# Reshaping a nanobody against a clostridial diphosphokinase

A serine on one of the target's helices stood out, its backbone hydrogen-bonded to asparagines in the nanobody's CDR2 loop. The target was 2-amino-4-hydroxy-6-hydroxymethyldihydropteridine diphosphokinase from Clostridia. All structures and binding outcomes here were computed, not measured.

Target sequence: MSKSYLGLGTNIGDRIRYINEALKILNSNPNINITKKSKLYETKAWGYKEQADFLNMCIEIETSLNPYELLNACQGVEKDLNRERKIRWGPRTIDVDILFFNDIILQEENLEIPHPRIKERAFVLIPLIDLNDKLKIDNISINEYLKSLTTEEREEVKEFIGNEKSI

Starting nanobody: QVQLQESGGGLVQPGGSLRLSCAASGTLASIKLVGWYRQAPGKERELVASIFSNGNTLYAESVEGRFTISRDNVKNTLYLQMNSLKPEDTAMYYCRDSSGRSWGQGTQVTVSS

Here is the predicted structure of the unmutated complex.
Amino acid sequence: MSKSYLGLGTNIGDRIRYINEALKILNSNPNINITKKSKLYETKAWGYKEQADFLNMCIEIETSLNPYELLNACQGVEKDLNRERKIRWGPRTIDVDILFFNDIILQEENLEIPHPRIKERAFVLIPLIDLNDKLKIDNISINEYLKSLTTEEREEVKEFIGNEKSI
Amino acid sequence: QVQLQESGGGLVQPGGSLRLSCAASGTLASIKLVGWYRQAPGKERELVASIFSNGNTLYAESVEGRFTISRDNVKNTLYLQMNSLKPEDTAMYYCRDSSGRSWGQGTQVTVSS
């Protein structure tokens, strides 16, 4: 059994419903066992337009899948939840990313582990810390990466308060 | 696609100083996190220092207080100032952005008594 960390994010439509559906699909896979869930976080869309704010969370899983099989499972969730729209271009309903897979380092064209943008994204670092504050990239703790971001970047990420619809 | 090229390596005595340069082919300011890595023969690659576009820096414990990373966004150049060099600093040095791009040729630093 391998330990992995996944990032889930959405900024369109019924965001909580999409996250709940993604978790349900992942948990229905006999080769995936969700062991921990972070809090849910909301990050402001600082663009000029009326972009919806992002909802993000991370999960810890145990899996018998190898990294490519897990990638296929994550992509399958994305396809299932995005298939209702026949839009050839536009934002996805939900993203499901592999952040870590055991202690491996993988640098392939279609899969990079640890995910290359963890180090610069507060909306990934903060929920990851909920799950395991001992995680490191390049032998630097994820807490150190978070502290290296600006105060503004850290403060954009706020715990989502909607407790009648617990994840 | 910003390409990065290392230079400034050489042979230096223990206690000496050396400055490495990393020239960017495009706009260095567009890279949120960039840094120096090193690899000695038969050893794993390790991070030496990183610098964010906001100017914040991170250092490996083994070099903190001796090495200084900096970037010049006007000249599109990343620097590593290495002071108080030790034989343990002998390695091939690489600069790299956070995107996990392929490794370049690197620049050799050799510290020998």
């Amino acid at each position: 059994m391998s330990k992995s960390y996944l990032g889930l994010g959405t900024n369109i439509g019924d965001r909580i419903r999409y996250i709940n559906e993604a978790l349900k699909i992942l948990n229905s896979n006999p080769n995936i066992n969700i062991t921990k869930k972070s809090k849910l976080y909301e990050t402001k869309a600082w663009g000029y337009k009326e972009q919806a704010d992002f909802l993000n969370m991370c999960i810890e899983i145990e899996t018998s899948l190898n990294p490519y099989e897990l990638l296929n499972a994550c992509q399958g969730v994305e396809k299932d939840l995005n298939r209702e729209r026949k839009i050839r271009w536009g934002p996805r309903t939900i993203d499901v990313d592999i952040l870590f897979f055991n202690d491996i380092i993988l640098q392939e064209e279609n899969l990079e582990i640890p995910h290359p943008r963890i180090k610069e994204r507060a909306f990934v670092l903060i929920p990851l810390i909920d799950l395991n504050d001992k995680l490191k990239i390049d032998n630097i703790s994820i807490n150190e990466y978070l502290k290296s971001l600006t105060t503004e970047e850290r403060e954009e990420v706020k715990e989502f308060i909607g407790n009648e619809k617990s994840i | 696609q910003v390409q990065l090229q290392e230079s400034g390596g050489g042979l230096v005595q223990p206690g000496g100083s050396l400055r490495l340069s990393c020239a960017a082919s495009g706009t260095l300011a567009s890279i949120k996190l960039v840094g120096w890595y090193r690899q000695a023969p038969g050893k794993e690659r390790e991070l030496v220092a990183s610098i964010f576009s906001n100017g914040n820096t991170l250092y490996a414990e083994s070099v903190e207080g001796r090495f200084t990373i900096s970037r010049d966004n006007v000249k599109n150049t990343l620097y590593l100032q290495m002071n108080s060099l030790k034989p343990e600093d002998t390695a091939m040095y690489y600069c790299r952005d956070s995107s996990g791009r392929s490794w370049g040729q690197g620049t050799q630093v050799t510290v020998s008594s």

That serine was target S148. Nearby, the binder's CDR1 met target K119, E120 and E153. Each round made substitutions in the binder, starting from the best design so far.

## N56L and G100K

Binder N56 hydrogen-bonded to the target S148 backbone, while G100 grazed target E112. The variant was far inferior by the score. No reliable pose emerged, perhaps because leucine could not supply that bond.

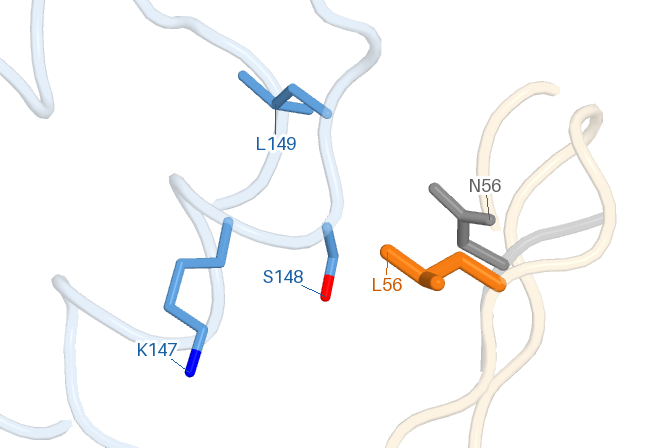
N56L beside target S148, with the old side chain gray, the new one orange and target residues blue. In every panel, a dashed line is a polar contact in that particular model; the discussion ignores those that don't recur across predictions.

## F52Q and R96S

Binder F52 rested against target S148 and L149; R96 brushed target Q107 and E112. The modelled interface deteriorated sharply. The binder's placement became uncertain, possibly for want of the aromatic ring.

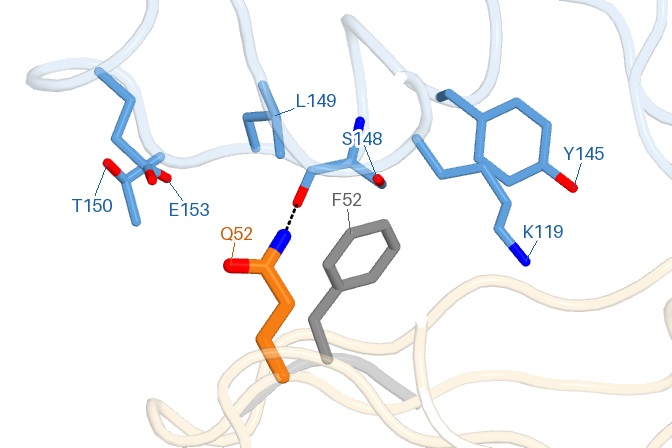
F52Q near target K119, S148 and L149.

## K32W and N54A

Binder K32 formed a salt bridge with target E153 and hydrogen-bonded to the E120 backbone. N54 bonded to the target S148 backbone and touched T150. These substitutions were predicted to weaken binding greatly. No dependable pose remained, plausibly because both polar anchors were gone.

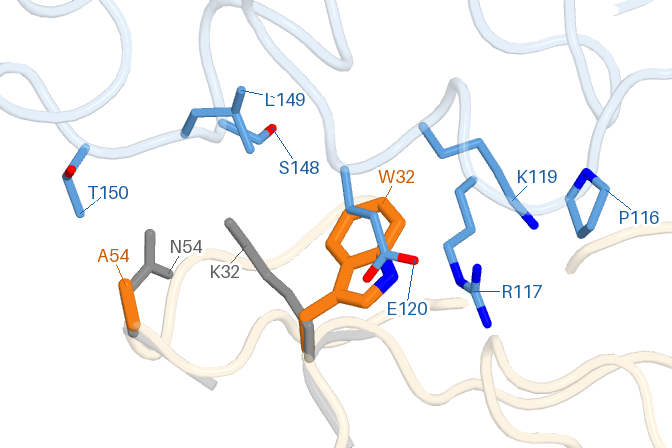
K32W and N54A overlaid on the earlier pose, near target E120 and S148.

## K32F and L58A

Binder K32 held target E120 and E153, and L58 lay against target I140 and Y145. Predicted binding diminished steeply. The complex was unresolved, probably reflecting lost charge pairing, lost hydrophobic bulk, or both.

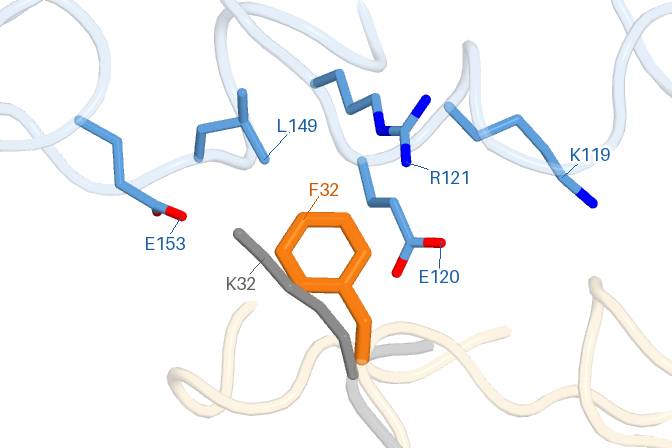
K32F overlaid on the earlier pose, near target E120 and E153.

## L33V and R96N

Binder L33 leaned on target K119, while R96 scarcely reached target Q107 and E112. The modelled interface improved greatly, and both substitutions were carried forward.

V33 now touched target E120, and N96 had no lasting contact. In CDR3, binder S98 gained a hydrogen bond to target K119, and the G100 backbone bonded to target E112. The smaller side chains may have let that loop settle, though neither substitution was tested alone.

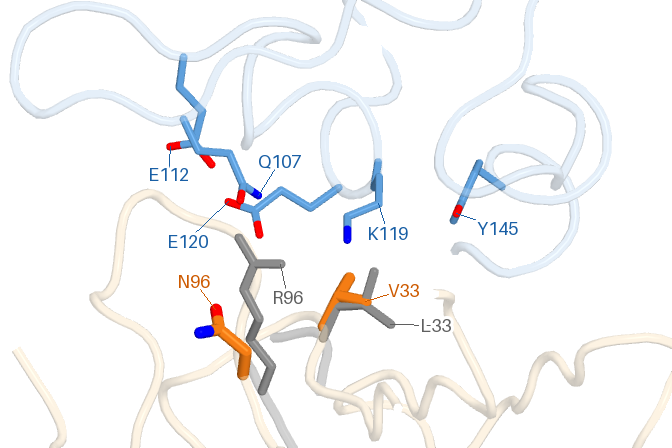
L33V and R96N near target E112, K119 and E120.

## F52L and S98Y

Binder F52 covered target S148 and L149, and S98 hydrogen-bonded to target K119. By the score, this pair was far inferior to the best design so far. Its pose was unreliable; leucine lacked a flat face, and tyrosine may have crowded the lysine.

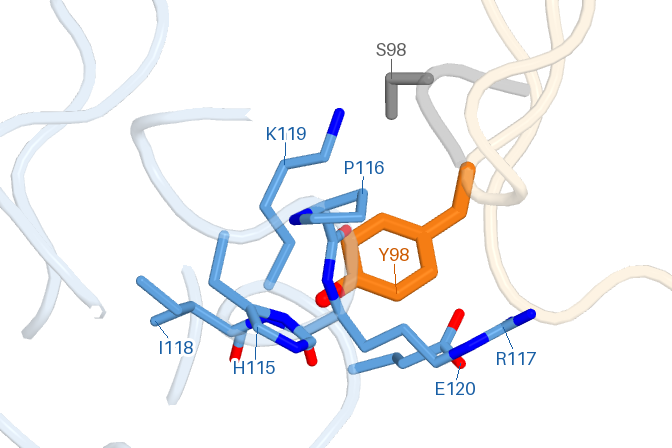
S98Y overlaid on the earlier pose, near target K119 and E120.

## F52H and S98E

Again the substitutions replaced binder F52, on target S148 and L149, and S98, bonded to target K119. A large loss of binding was predicted, with no settled pose. Histidine was perhaps too small and polar, while glutamate risked repulsion from target E120.

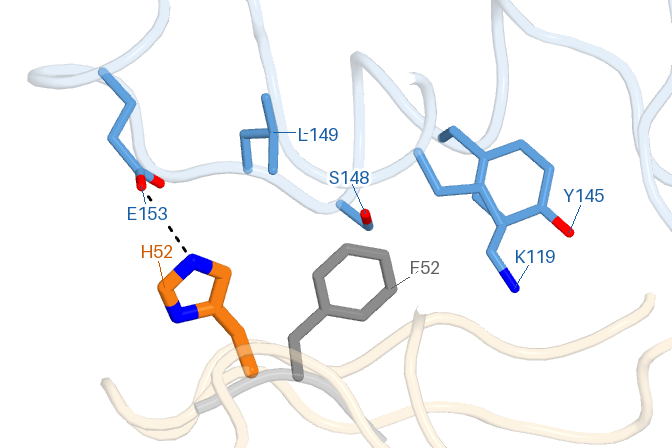
F52H near target Y145, S148 and L149.

## F52E and N56S

Binder F52 and N56 both contacted target S148, and F52 also reached L149. The modelled interface deteriorated severely, leaving no trustworthy contacts. A charge probably suited the target leucine poorly, and serine may have fallen short of the backbone.

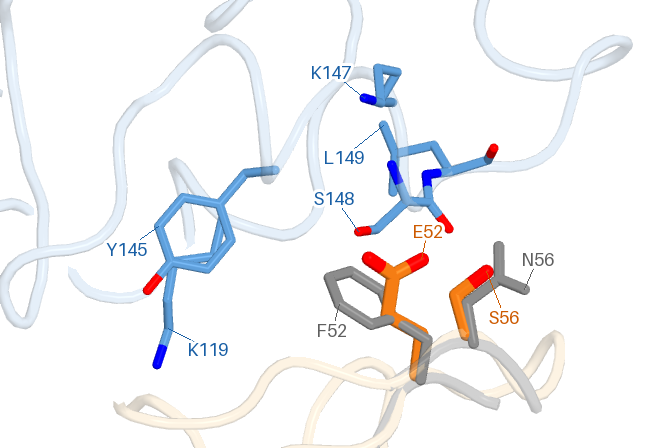
F52E and N56S overlaid on the earlier pose, near target S148 and L149.

## S98E and S99F

Binder S98 bonded to target K119, while S99 skimmed target E112, P116 and R117. The pair was predicted to diminish binding greatly. No clear pose formed, suggesting that this stretch of CDR3 had little room for larger residues.

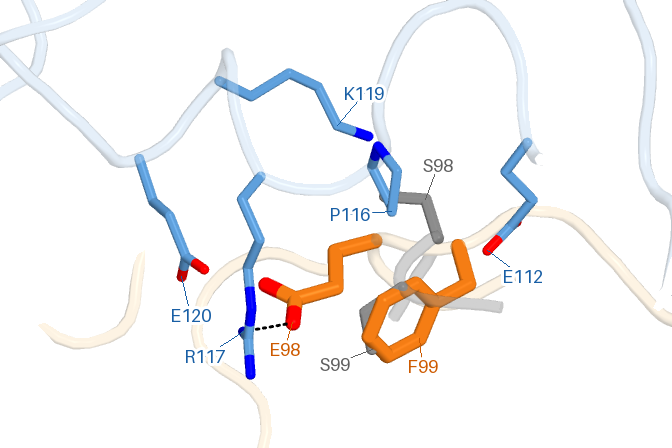
S98E and S99F near target P116, R117 and K119.

## Y59V and S98I

Binder Y59 lightly touched target I140, and S98 held target K119. This round's design proved much inferior by the score and could not be placed reliably. Isoleucine's lack of a hydroxyl was one possible cause.

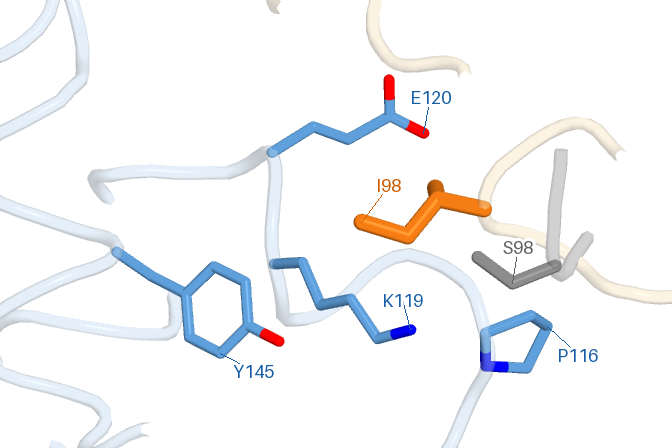
S98I near target P116 and K119.

## S98A and R101S

Binder S98 had its bond to target K119, whereas R101 had no consistent partner. Predicted binding weakened drastically, and the pose was undetermined. Alanine added no bulk, so the missing hydroxyl seemed a likelier cause than crowding.

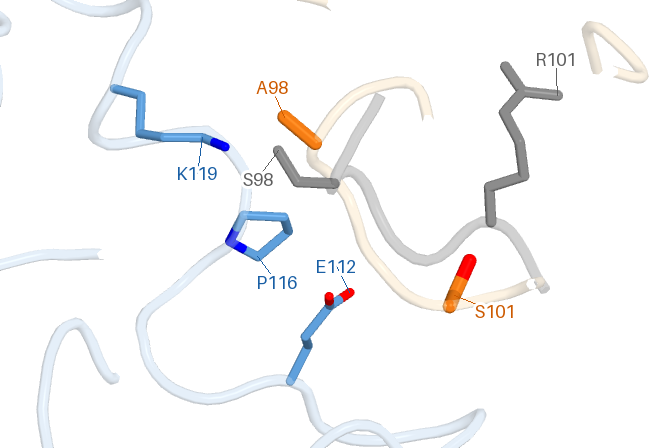
S98A and R101S overlaid on the earlier pose, near target E112 and K119.

## L58Y and S98T

Binder L58 sat against target Y145, with S98 bonded to target K119. The modelled interface deteriorated greatly, with no convincing arrangement. Threonine kept a hydroxyl, but its methyl group or the larger tyrosine may have fitted poorly.

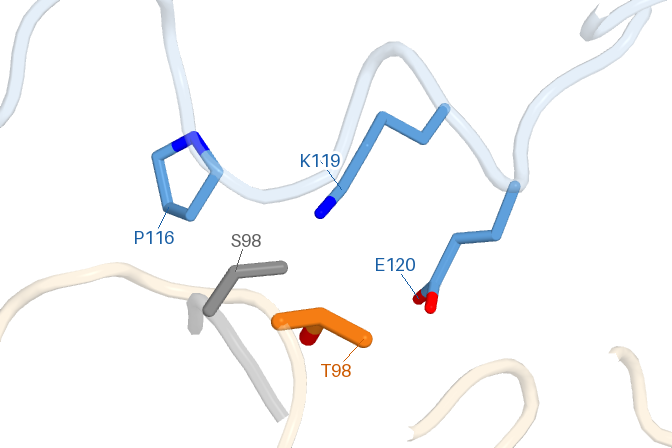
S98T overlaid on the earlier pose, near target P116 and K119.

## S98A and S99A

Binder S98 engaged target K119, while S99 only grazed target E112, P116 and R117. The double alanine was far inferior by the score. Its pose was uncertain, plausibly through loss of the bond to the lysine.

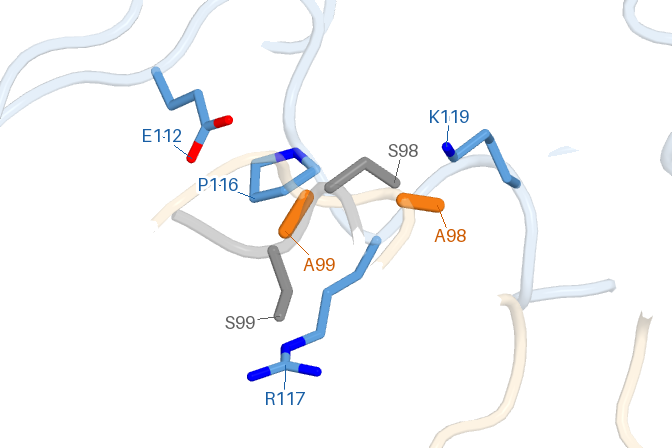
S98A and S99A overlaid on the earlier pose, near target P116, R117 and K119.

## V33L and S99A

Binder V33 touched target E120, and S99 brushed target E112, P116 and R117. Together these substitutions were predicted to strengthen binding, and both were kept.

The restored L33 contacted target K119 and E120, A99 nestled against target P116 and R117, and L58 regained target I140. Binder S98 now bonded to K119 through its backbone instead of its side chain. Closer packing apparently outweighed the costs: binder Y37 lost its hold on target D138, and binder D97 approached the like-charged target E120.

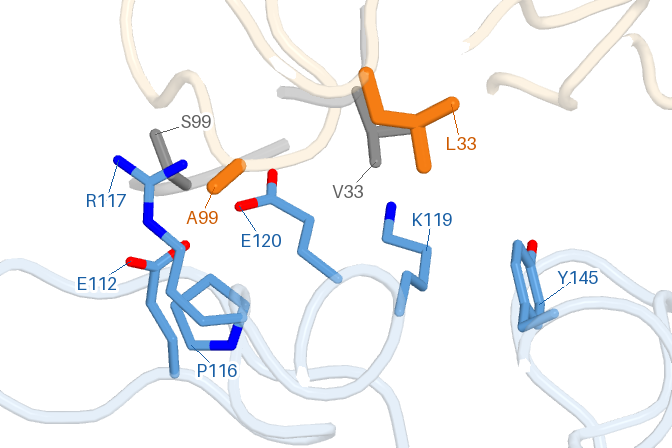
S99A and V33L near target P116, R117, K119 and E120.

## F52Y and T57A

Binder F52 lay on target S148 and L149, while T57 made no persistent contact. The pair was predicted to boost binding and became the best design so far.

Y52 kept that packing and added a hydrogen bond to the target K119 backbone; A57 remained unengaged. Binder S98 lost its backbone bond to K119, and R101 its packing against target E109. The hydroxyl on a preserved ring was the likeliest benefit, although T57A could have contributed.

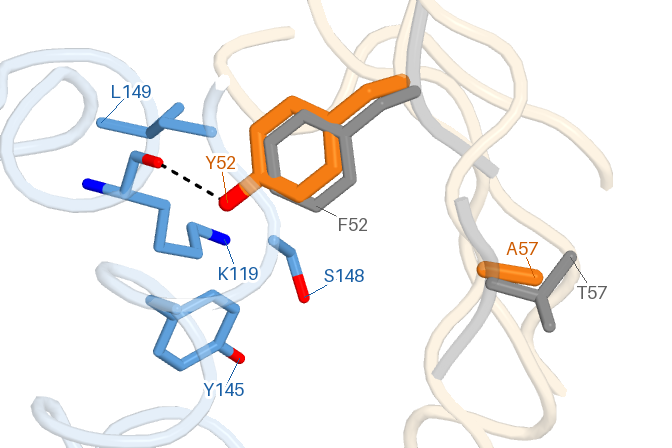
F52Y and T57A near target K119, S148 and L149.

## K32I and L58M

Binder K32 bonded to target E120 and E153, and L58 spanned target I140, E144, Y145 and S148. The result was far inferior by the score. I32 still touched E120 but lacked the hydrogen bond and salt bridge, while M58 missed E144. Losing the lysine's polar contacts probably mattered, though this was not isolated.

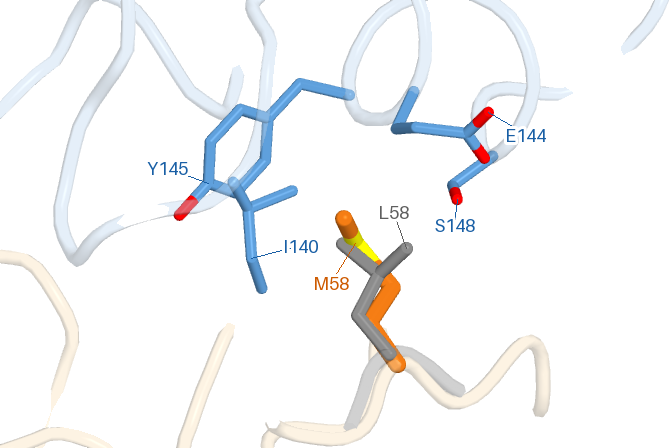
L58M among target I140, E144, Y145 and S148.

## L33N and A99H

Binder L33 rested on target K119, and A99 on target P116 and R117. The substitutions were predicted to weaken binding and were dropped. N33 hardly reached target K119 and E120, while H99 hydrogen-bonded to R117. Lost nonpolar packing seemingly outweighed both that bond and the separation of binder D97 from target E120.

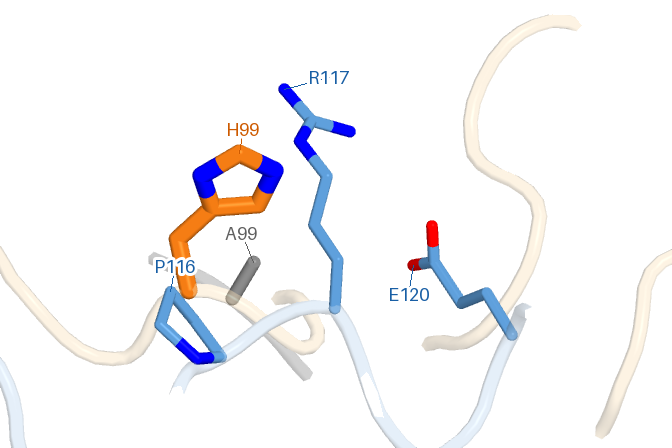
A99H near target P116, R117 and E120.

## The final design and what the target favored

The overall best design carried F52Y, T57A, R96N and S99A. It was far superior to the start by the score, with a confidently predicted interface.

Final nanobody: QVQLQESGGGLVQPGGSLRLSCAASGTLASIKLVGWYRQAPGKERELVASIYSNGNALYAESVEGRFTISRDNVKNTLYLQMNSLKPEDTAMYYCNDSAGRSWGQGTQVTVSS

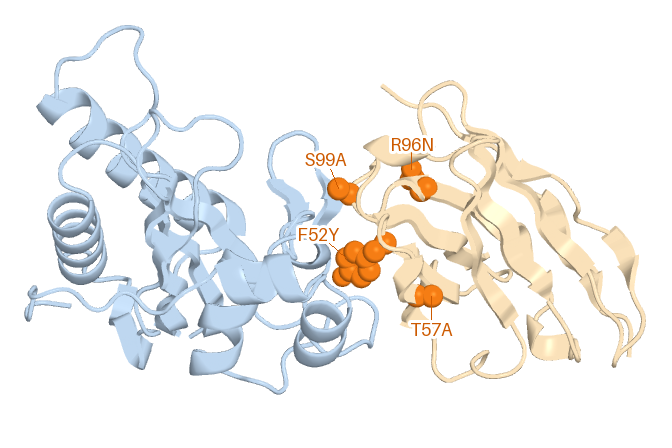
The final complex, with the target pale blue, the binder pale orange and side chains differing from the start as orange spheres.

The predictions favored a binder lysine at 32 for target E120 and E153, and asparagines at 54 and 56 for the S148 backbone. At binder position 52 they favored tyrosine, covering target S148 and L149 while bonding to the K119 backbone. Leucines at 33 and 58 and alanine at 99 supplied nonpolar packing. In the final model, binder S98 again hydrogen-bonded to target K119, and R101 formed a salt bridge with target E112 and bonded to the backbone of E108 and E109.

Because substitutions came in pairs, these preferences remained inferences. Still, the predictions consistently disfavored designs that removed the positive charge at 32, gave up the six-membered aromatic ring at 52, or replaced the small, polar serine at 98.